# Designing a minibinder against a DUF2158 domain-containing protein

The target is a DUF2158 domain-containing protein, possibly just one domain of it. Its site combines a partly hydrophobic helix, neighboring strands and loops, and an acidic tail.

Target sequence: MAKLFKDVEIGEKFVLNNGQQLIRVASIAGQTHNCIAPTCWTRFFIEDDTECLTVEELFERSDITE

Starting binder, 88 residues: SARRLAKRAVRKLIKLMNGKVDSPESIQKAKDIAKLILVLLDDLGMLKSSSFAAGVWNGMQDVINADSFSESLKKRIVKPLEEILKQL

The two are predicted to dock like this:
């Protein structure tokens, strides 16, 4: 089952259903963004009920382990 | 290592594409593996602007966006995956 964005921890990398990689960041008063893209630090706002997959979940669902 | 995990992910997606990918479970697994490949190759610094990186991105997006996997789509996906293995 897919995780929701509200359950992604601050600092955790995750992936949206469309393949966009993001990192959750702490919300700052006066700023609307709550995520950044890891390579360019583009700012994003993701709603709490958005389906997400963490990198850990991608490994689990793929049956690919270290 | 990310390189070893990337090899495993790419080989697994090739195996899926060479088989039957027609159940919801197998389709979703292919998409999850495609997303993981992008994460791992980005971590390895292999997704810099280049014709190789464009091919990887386009191939994996084709998987992520697919509703079903025709034989022509499978062939189009396997080719860039084999190129990725050569680079890993």
């Amino acid at each position: 089952m897919a995780k929701l964005f509200k359950d992604v921890e601050i600092g955790e990398k995750f992936v949206l259903n469309n393949g966009q990689q993001l990192i959750r960041v702490a919300s700052i008063a006066g700023q609307t963004h709550n995520c950044i893209a890891p390579t360019c630090w583009t700012r994003f706002f993701i709603e709490d009920d958005t389906e997400c997959l963490t990198v850990e979940e991608l490994f689990e669902r793929s049956d690919i382990t270290e | 290592s990310a390189r070893r995990l990337a090899k495993r992910a790419v080989r697994k997606l090739i195996k899926l594409m060479n088989g039957k990918v027609d159940s919801p479970e197998s389709i979703q697994k292919a998409k999850d593996i495609a997303k993981l490949i992008l994460v791992l190759l980005d971590d390895l610094g292999m997704l810099k602007s280049s014709s190789f990186a464009a091919g990887v991105w386009n191939g994996m997006q084709d998987v992520i966006n697919a509703d079903s996997f025709s034989e022509s789509l499978k062939k189009r996906i396997v080719k860039p995956l084999e190129e990725i293995l050569k680079q890993l």

All structures and outcomes here are computed, not measured. Each candidate mutates the binder, building on the best design so far.

## Ser1→Leu and Val39→Thr

Q: Binder Ser1 grazes target Glu66, while Val39, in helix 2, rests against target Gln21 and Val55. How do leucine and threonine fare?

A: The pair is expected to reduce affinity and is dropped. Leu1 makes no lasting contact, and Thr39 keeps only target Val55. A hydroxyl may suit this spot poorly, though neither mutation is tested alone.

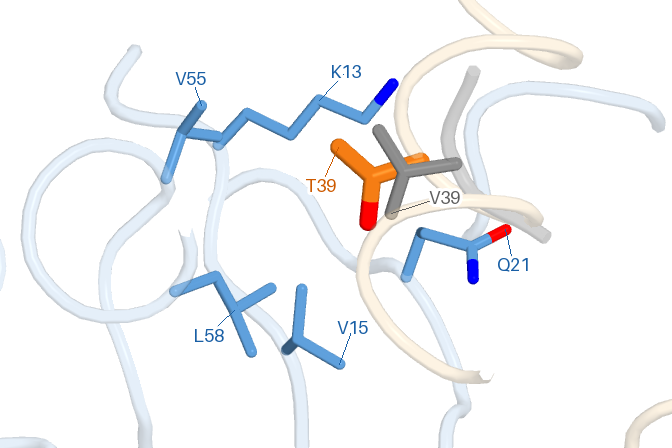
Val39→Thr, with the old side chain gray, the new one orange, and target residues including Gln21 and Val55 blue. Dashes in these pictures mark polar contacts in a single prediction; only those that persist from model to model count as bonds in the text.

## Lys35→Leu

Q: Binder Lys35, in helix 2, touches target Val15, Asn17 and Leu58 and hydrogen-bonds to the Asn17 backbone. What does leucine do?

A: It gives a better predicted binder, now the best design so far. Leu35 gives up the hydrogen bond and lies against target Asn18 and Leu58, while binder Leu38 and Val39 reach target Gly19 and Val15, respectively. Helix 2 may sit more snugly in this combination.

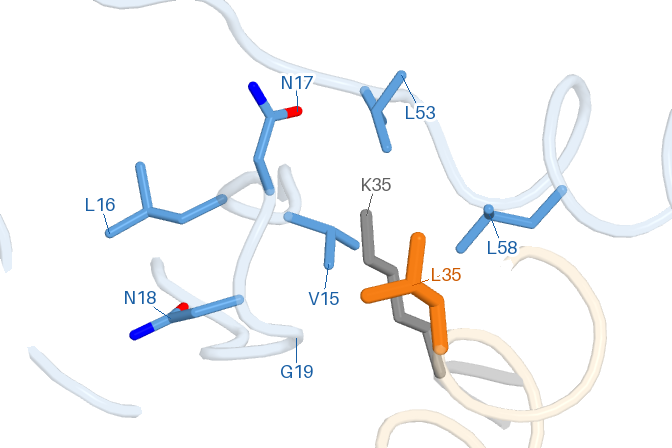
Lys35→Leu near target Val15, Asn17, Asn18 and Leu58.

## Asp32→Tyr

Q: Binder Asp32, in helix 2, forms a salt bridge with target Arg61 and a backbone hydrogen bond to target Ser62. What happens with tyrosine?

A: The calculation disfavors it, so Asp32 stays. The ring meets target Leu53, Leu58 and Arg61, but the salt bridge goes, as do the contacts just gained by binder Leu38 and Val39. In this background, the added packing apparently does not repay those losses.

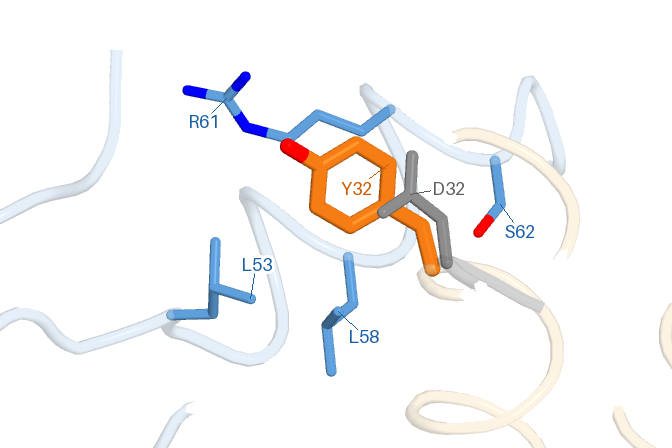
Asp32→Tyr beside target Leu53, Leu58, Arg61 and Ser62.

## Lys12→Glu and Leu35→Met

Q: Binder Lys12, in helix 1, touches target Ile64 and hydrogen-bonds to the target backbone at Ser62 and Asp63. Leu35 touches target Asn18 and Leu58. How do glutamate and methionine compare?

A: They are computed to be unfavorable and are discarded. Met35 contacts target Val15, Gly19 and Leu58, while Glu12 retains only target Ile64. Glutamate's side chain cannot donate hydrogen bonds to backbone carbonyls, which plausibly contributes.

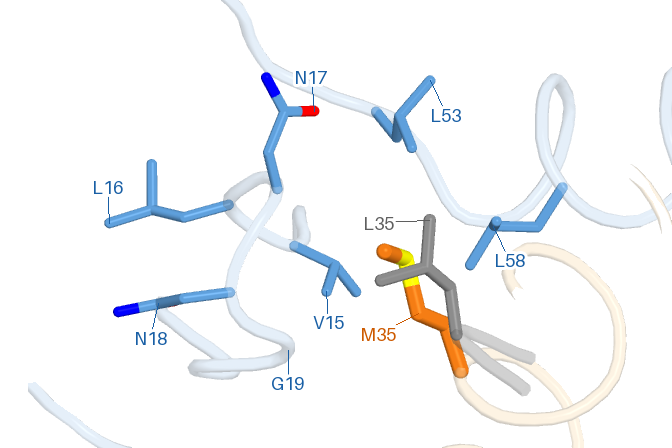
Leu35→Met near target Val15, Gly19 and Leu58.

## Gly45→His

Q: Binder Gly45 sits in a loop with no steady partner on the target. Does histidine change anything?

A: Predicted affinity is about the same, and glycine stays. His45 reaches target Thr39 while binder Trp57 leaves target Gly19, perhaps an even trade.

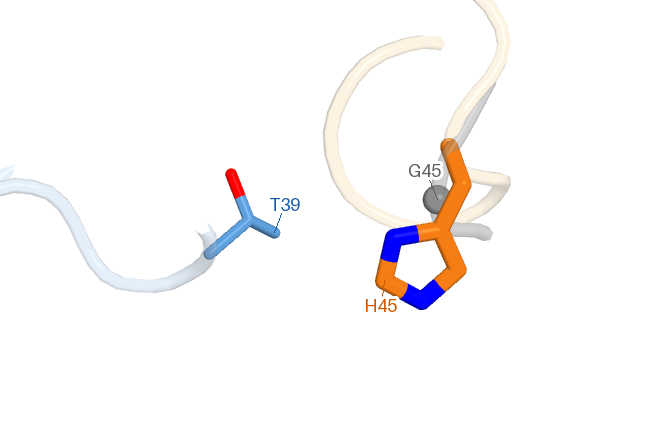
Gly45→His beside target Thr39.

## Lys79→Thr

Q: Binder Lys79, in helix 4, lies off the interface. What does threonine do there?

A: It is predicted to be harmful and is not kept. Thr79 is also out of contact, yet binder Asp42 loses its hydrogen bond to target Thr39, and binder Trp57 leaves target Gly19. The effect may be indirect, since threonine suits helices less well.

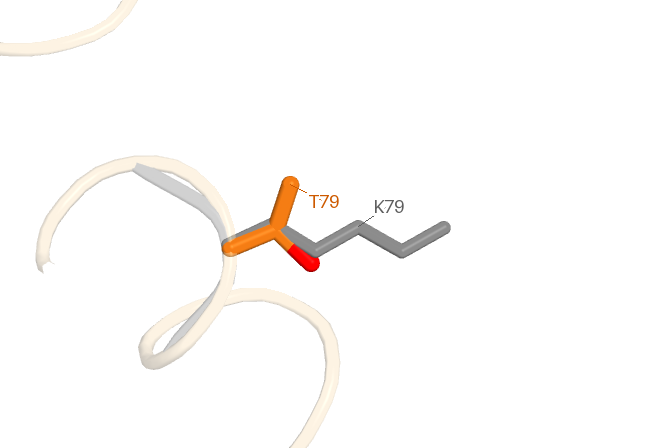
Lys79→Thr, with the old binder overlaid on the new pose and no target residue near enough to draw.

## Glu82→Lys

Q: Binder Glu82, also in helix 4, has no lasting target contact. What follows from reversing its charge?

A: This candidate is a poorer predicted binder and is set aside. Lys82 finds no partner either, so the contacts offer no explanation.

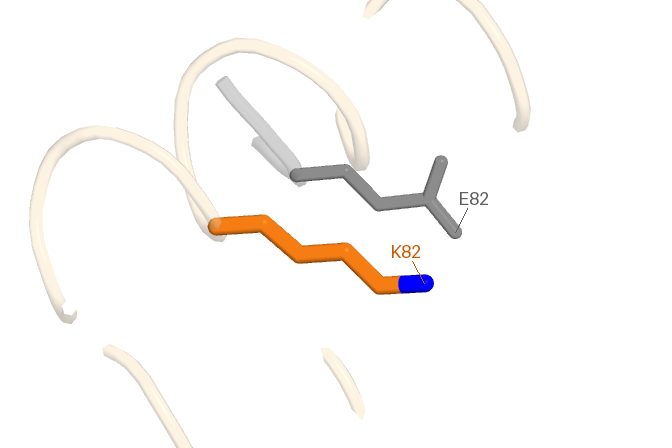
Glu82→Lys, with no target residue near enough to draw.

## Leu5→Met

Q: Binder Leu5, in helix 1, leans on target Phe59 and Glu66. How does methionine fare?

A: It is predicted to be harmless but no gain, so Leu5 remains. Met5 keeps the same partners, suggesting that either aliphatic chain can cover the target's ring.

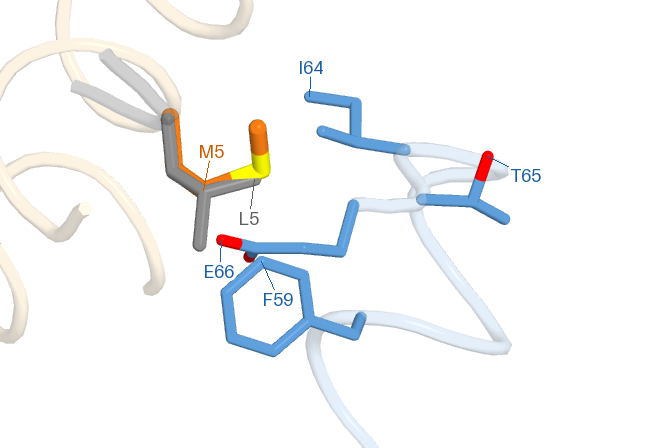
Leu5→Met near target Phe59 and Glu66.

## Ala9→Ser

Q: Binder Ala9, in helix 1, only brushes target Ile64. What does an added hydroxyl do?

A: It is expected to reduce affinity, and alanine stays. Ser9 makes the same marginal contact, leaving the cause unclear. Serine's lower helix propensity is one possibility.

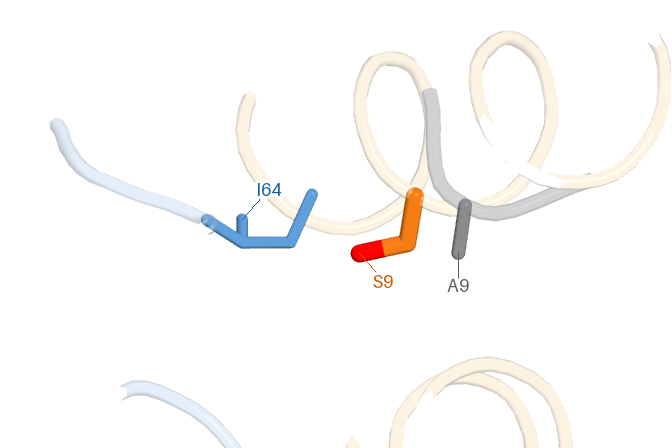
Ala9→Ser beside target Ile64.

## Leu35→Phe and Leu38→Asp

Q: In binder helix 2, Leu35 touches target Asn18 and Leu58, and Leu38 covers target Gly19. What about phenylalanine and aspartate?

A: The pair is disfavored by the calculation and dropped. Phe35 spreads over target Val15, Asn17, Gly19, Leu53 and Leu58, while Asp38 trades its packing for a backbone hydrogen bond to target Gln21. Either the ring's bulk or the new charge could be responsible.

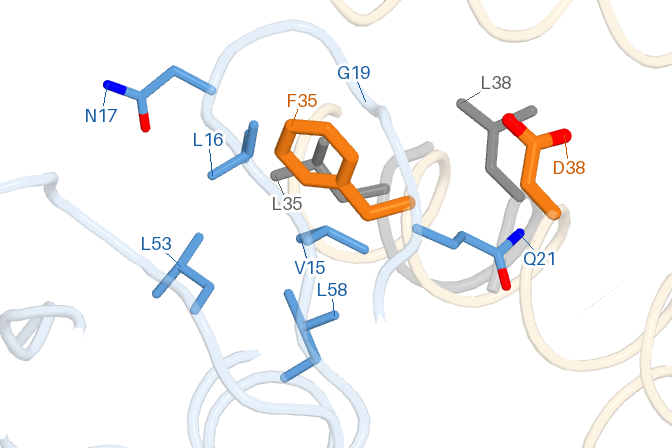
Leu35→Phe and Leu38→Asp near target Val15, Gly19, Gln21 and Leu58.

## Ser1→Thr and Leu5→Phe

Q: Binder Ser1 skims target Glu66, and Leu5 meets target Phe59 and Glu66. How do threonine and phenylalanine compare?

A: They give a far poorer predicted binder and are discarded. Thr1 has no steady contact, Phe5 keeps leucine's partners, and binder Asp43 loses its hydrogen bond to target Gln21. The rigid ring might shift the binder, but its role is not isolated.

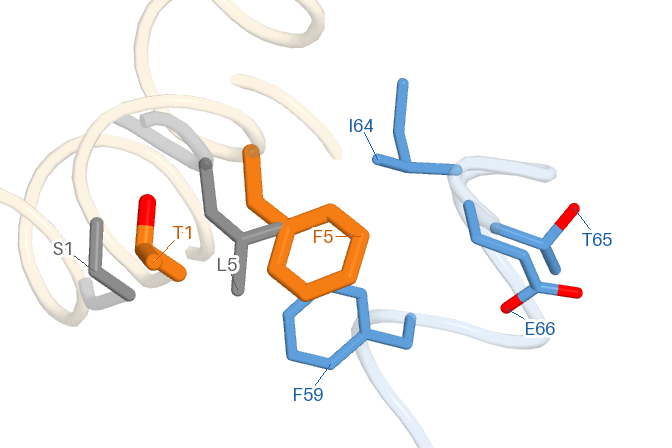
Leu5→Phe and Ser1→Thr near target Phe59 and Glu66.

## Leu36→Ala and Trp57→Lys

Q: Binder Leu36, in helix 2, nestles among target Leu58, Phe59 and Ile64. Trp57, in helix 3, covers target Gly19 and Gln20. What do alanine and lysine do?

A: They are expected to reduce affinity greatly and are not kept. Ala36 no longer reaches target Ile64, and Lys57 makes no lasting contact. Lost nonpolar surface at either position probably matters.

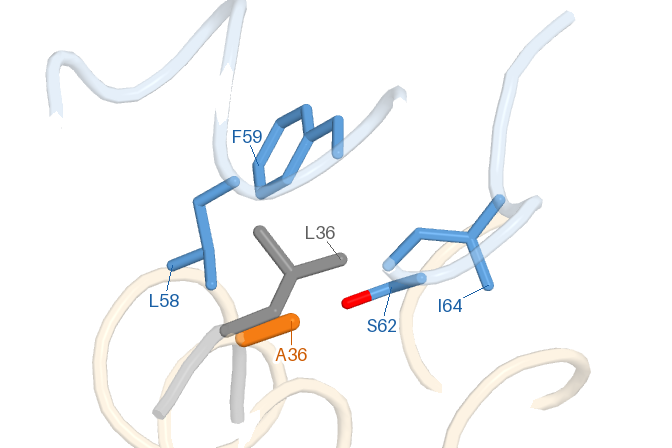
Leu36→Ala among target Leu58, Phe59, Ser62 and Ile64.

## Ser1→Glu and Asp42→Gln

Q: Binder Ser1 grazes target Glu66, while Asp42, in helix 2, hydrogen-bonds to target Gln21 and Thr39. What happens with glutamate and glutamine?

A: The pair is computed to be strongly unfavorable and is dropped. Glu1 has no steady partner, Gln42 merely touches target Gln21, and binder Asp43 also stops bonding to that residue. The broken polar network is a likely contributor, though Glu1 might also repel the target's acidic tail.

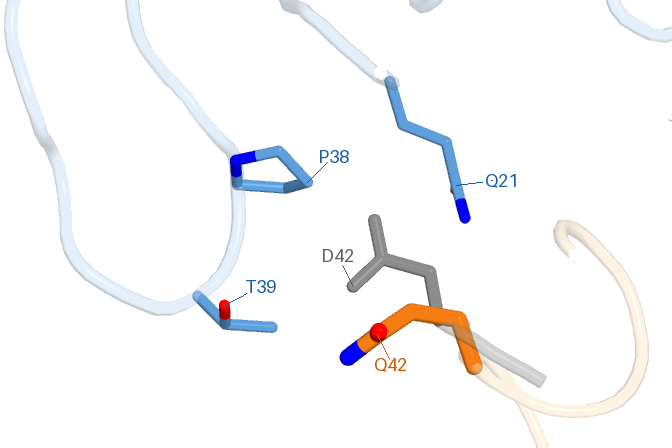
Asp42→Gln near target Gln21, Pro38 and Thr39.

## Leu36→Tyr

Q: Binder Leu36 occupies the patch formed by target Leu58, Phe59 and Ile64. How does tyrosine fare?

A: It is predicted to be very harmful, so leucine stays. Tyr36 keeps those partners and adds target Ser62, but binder Leu5, Leu38 and Val39 each lose packing. The larger, more polar ring probably fits badly enough to displace its neighbors.

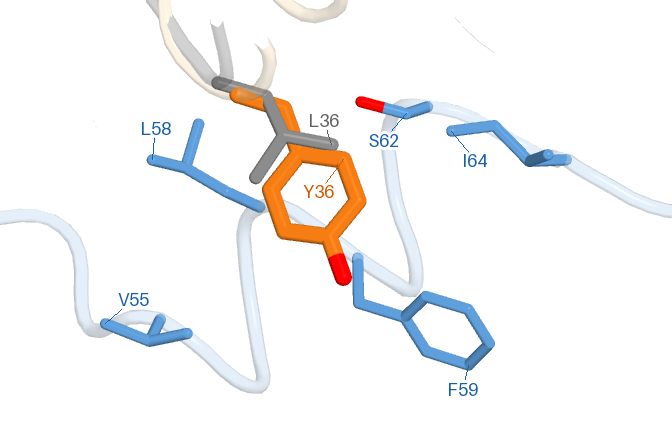
Leu36→Tyr among target Leu58, Phe59, Ser62 and Ile64.

## Asp32→Tyr and Leu35→Lys

Q: Binder Asp32 pairs with target Arg61, and Leu35 touches target Asn18 and Leu58. What if tyrosine arrives as the original lysine returns?

A: The combination is expected to enhance affinity and becomes the best design so far. Tyr32 lies against target Leu58 and Arg61. Lys35 again bonds to the target's Asn17 backbone, and binder Ile33 gains a backbone hydrogen bond to target Ser62. Tyrosine was disfavored alongside Leu35, so these positions, a helical turn apart, appear coupled. Flexible lysine may share target Leu58 with the ring more easily.

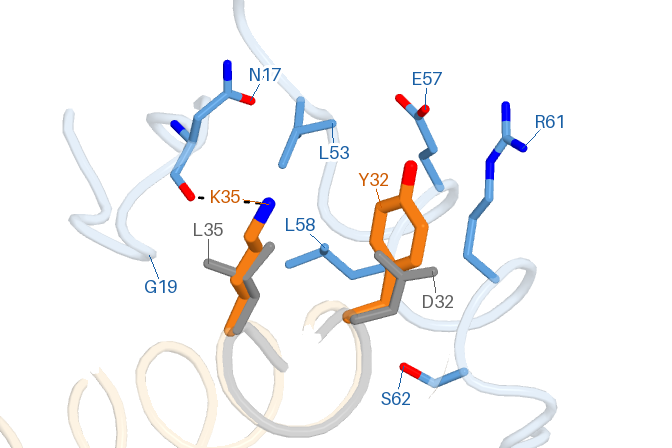
Asp32→Tyr and Leu35→Lys near target Asn17, Gly19, Leu58 and Arg61.

## Lys29→Gln

Q: Binder Lys29, in helix 2, forms a salt bridge with target Asp63. What does neutral glutamine do?

A: Predicted binding is essentially unchanged, and Lys29 remains. Gln29 hydrogen-bonds to the target's Ser62 backbone while binder Lys12 takes over the salt bridge, which may compensate.

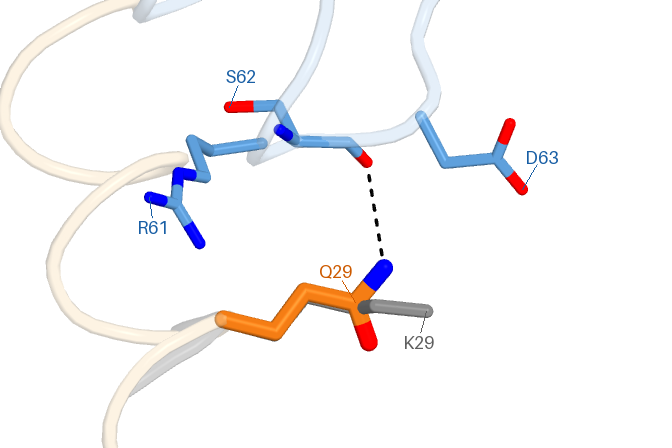
Lys29→Gln near target Arg61, Ser62 and Asp63.

## Gln61→Lys

Q: Binder Gln61, in helix 3, hydrogen-bonds to the backbone of target Asn18. How does lysine compare?

A: The calculation strongly disfavors it, so glutamine stays. Lys61 has no steady contact, and binder Tyr32 and Ile33 lose their backbone bonds to target Ser62. The amide may help position the whole binder.

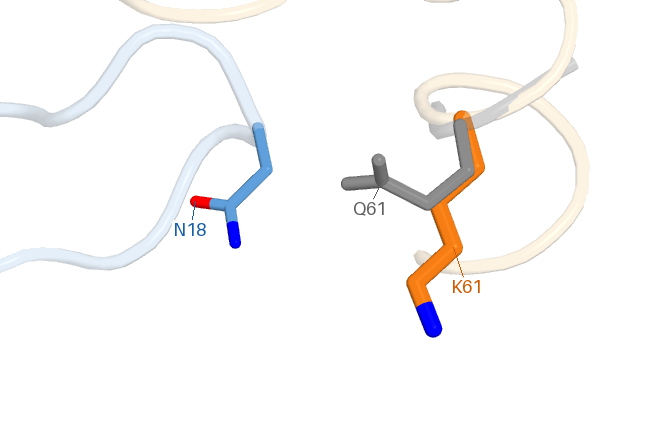
Gln61→Lys beside target Asn18.

## Glu82→Lys and Glu83→Lys

Q: Binder Glu82 and Glu83, in helix 4, lie off the interface. What if both charges are reversed?

A: The pair is computed to be about neutral and is not adopted. Neither lysine engages the target, and the contacts do not explain why Glu82→Lys alone was disfavored in the earlier background.

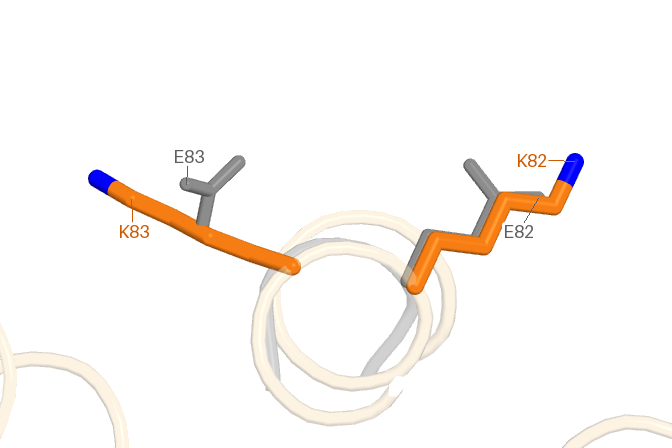
Glu82→Lys and Glu83→Lys, with no target residue near enough to draw.

## Lys35→Gly and Leu38→Tyr

Q: Binder Lys35 bonds to the target's Asn17 backbone and touches target Gly19 and Leu58. Leu38 also meets target Gly19. How do glycine and tyrosine fare?

A: This candidate is a far poorer predicted binder and is discarded. Gly35 hardly reaches the target, while Tyr38 meets target Gln21 and Pro38 and hydrogen-bonds to target Thr39. Glycine may loosen helix 2, or tyrosine may pull it out of place.

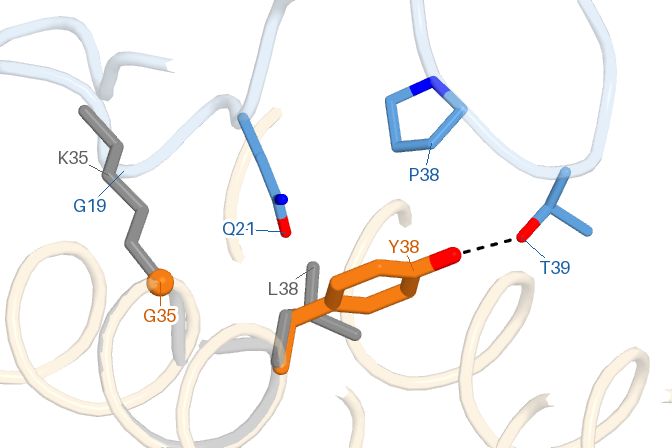
Lys35→Gly and Leu38→Tyr near target Gly19, Gln21, Pro38 and Thr39, with the old binder overlaid on the new pose.

## The final design

The best design overall: SARRLAKRAVRKLIKLMNGKVDSPESIQKAKYIAKLILVLLDDLGMLKSSSFAAGVWNGMQDVINADSFSESLKKRIVKPLEEILKQL

It comes from the Asp32→Tyr and Leu35→Lys candidate. Because Lys35 is restored, it differs from the start only by Asp32→Tyr, yet it is a far better predicted binder, with a confidently modelled interface.

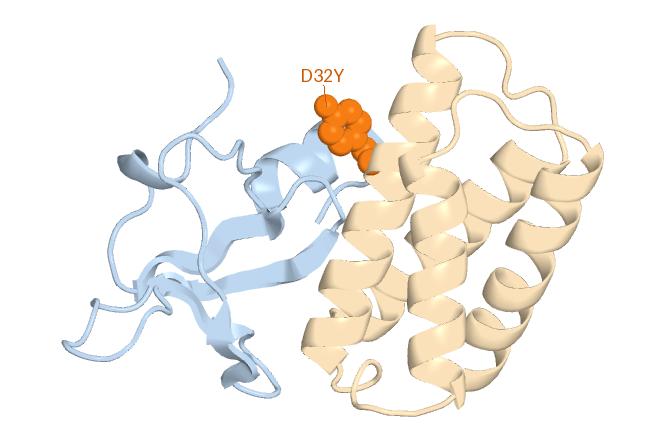
The final complex, with the target pale blue, the binder pale orange and the changed side chain, Tyr32, as orange spheres.

## What this target wants

The predictions favor an interface built around binder helix 2. Leu36 fits the target's Leu58, Phe59 and Ile64 patch, and aromatic Tyr32 covers target Leu58 and Arg61, helping alongside Lys35 but not Leu35. On helix 1, leucine or methionine at position 5 suits target Phe59.

Around this core, they favor keeping the binder's polar contacts: Lys12, Lys35 and Gln61 as donors to the target backbone, and Asp42 as a partner for target Gln21 and Thr39. Binder position 29 accepts lysine or glutamine.

They disfavor tyrosine at binder position 36, lysine at 61 and serine at 9, and even mutations in distant helix 4 can cost predicted affinity. Paired mutations also argue, less conclusively, against removing nonpolar surface at binder positions 36, 38, 39 and 57. Extra contacts at one residue often bring no predicted gain when its neighbors lose theirs.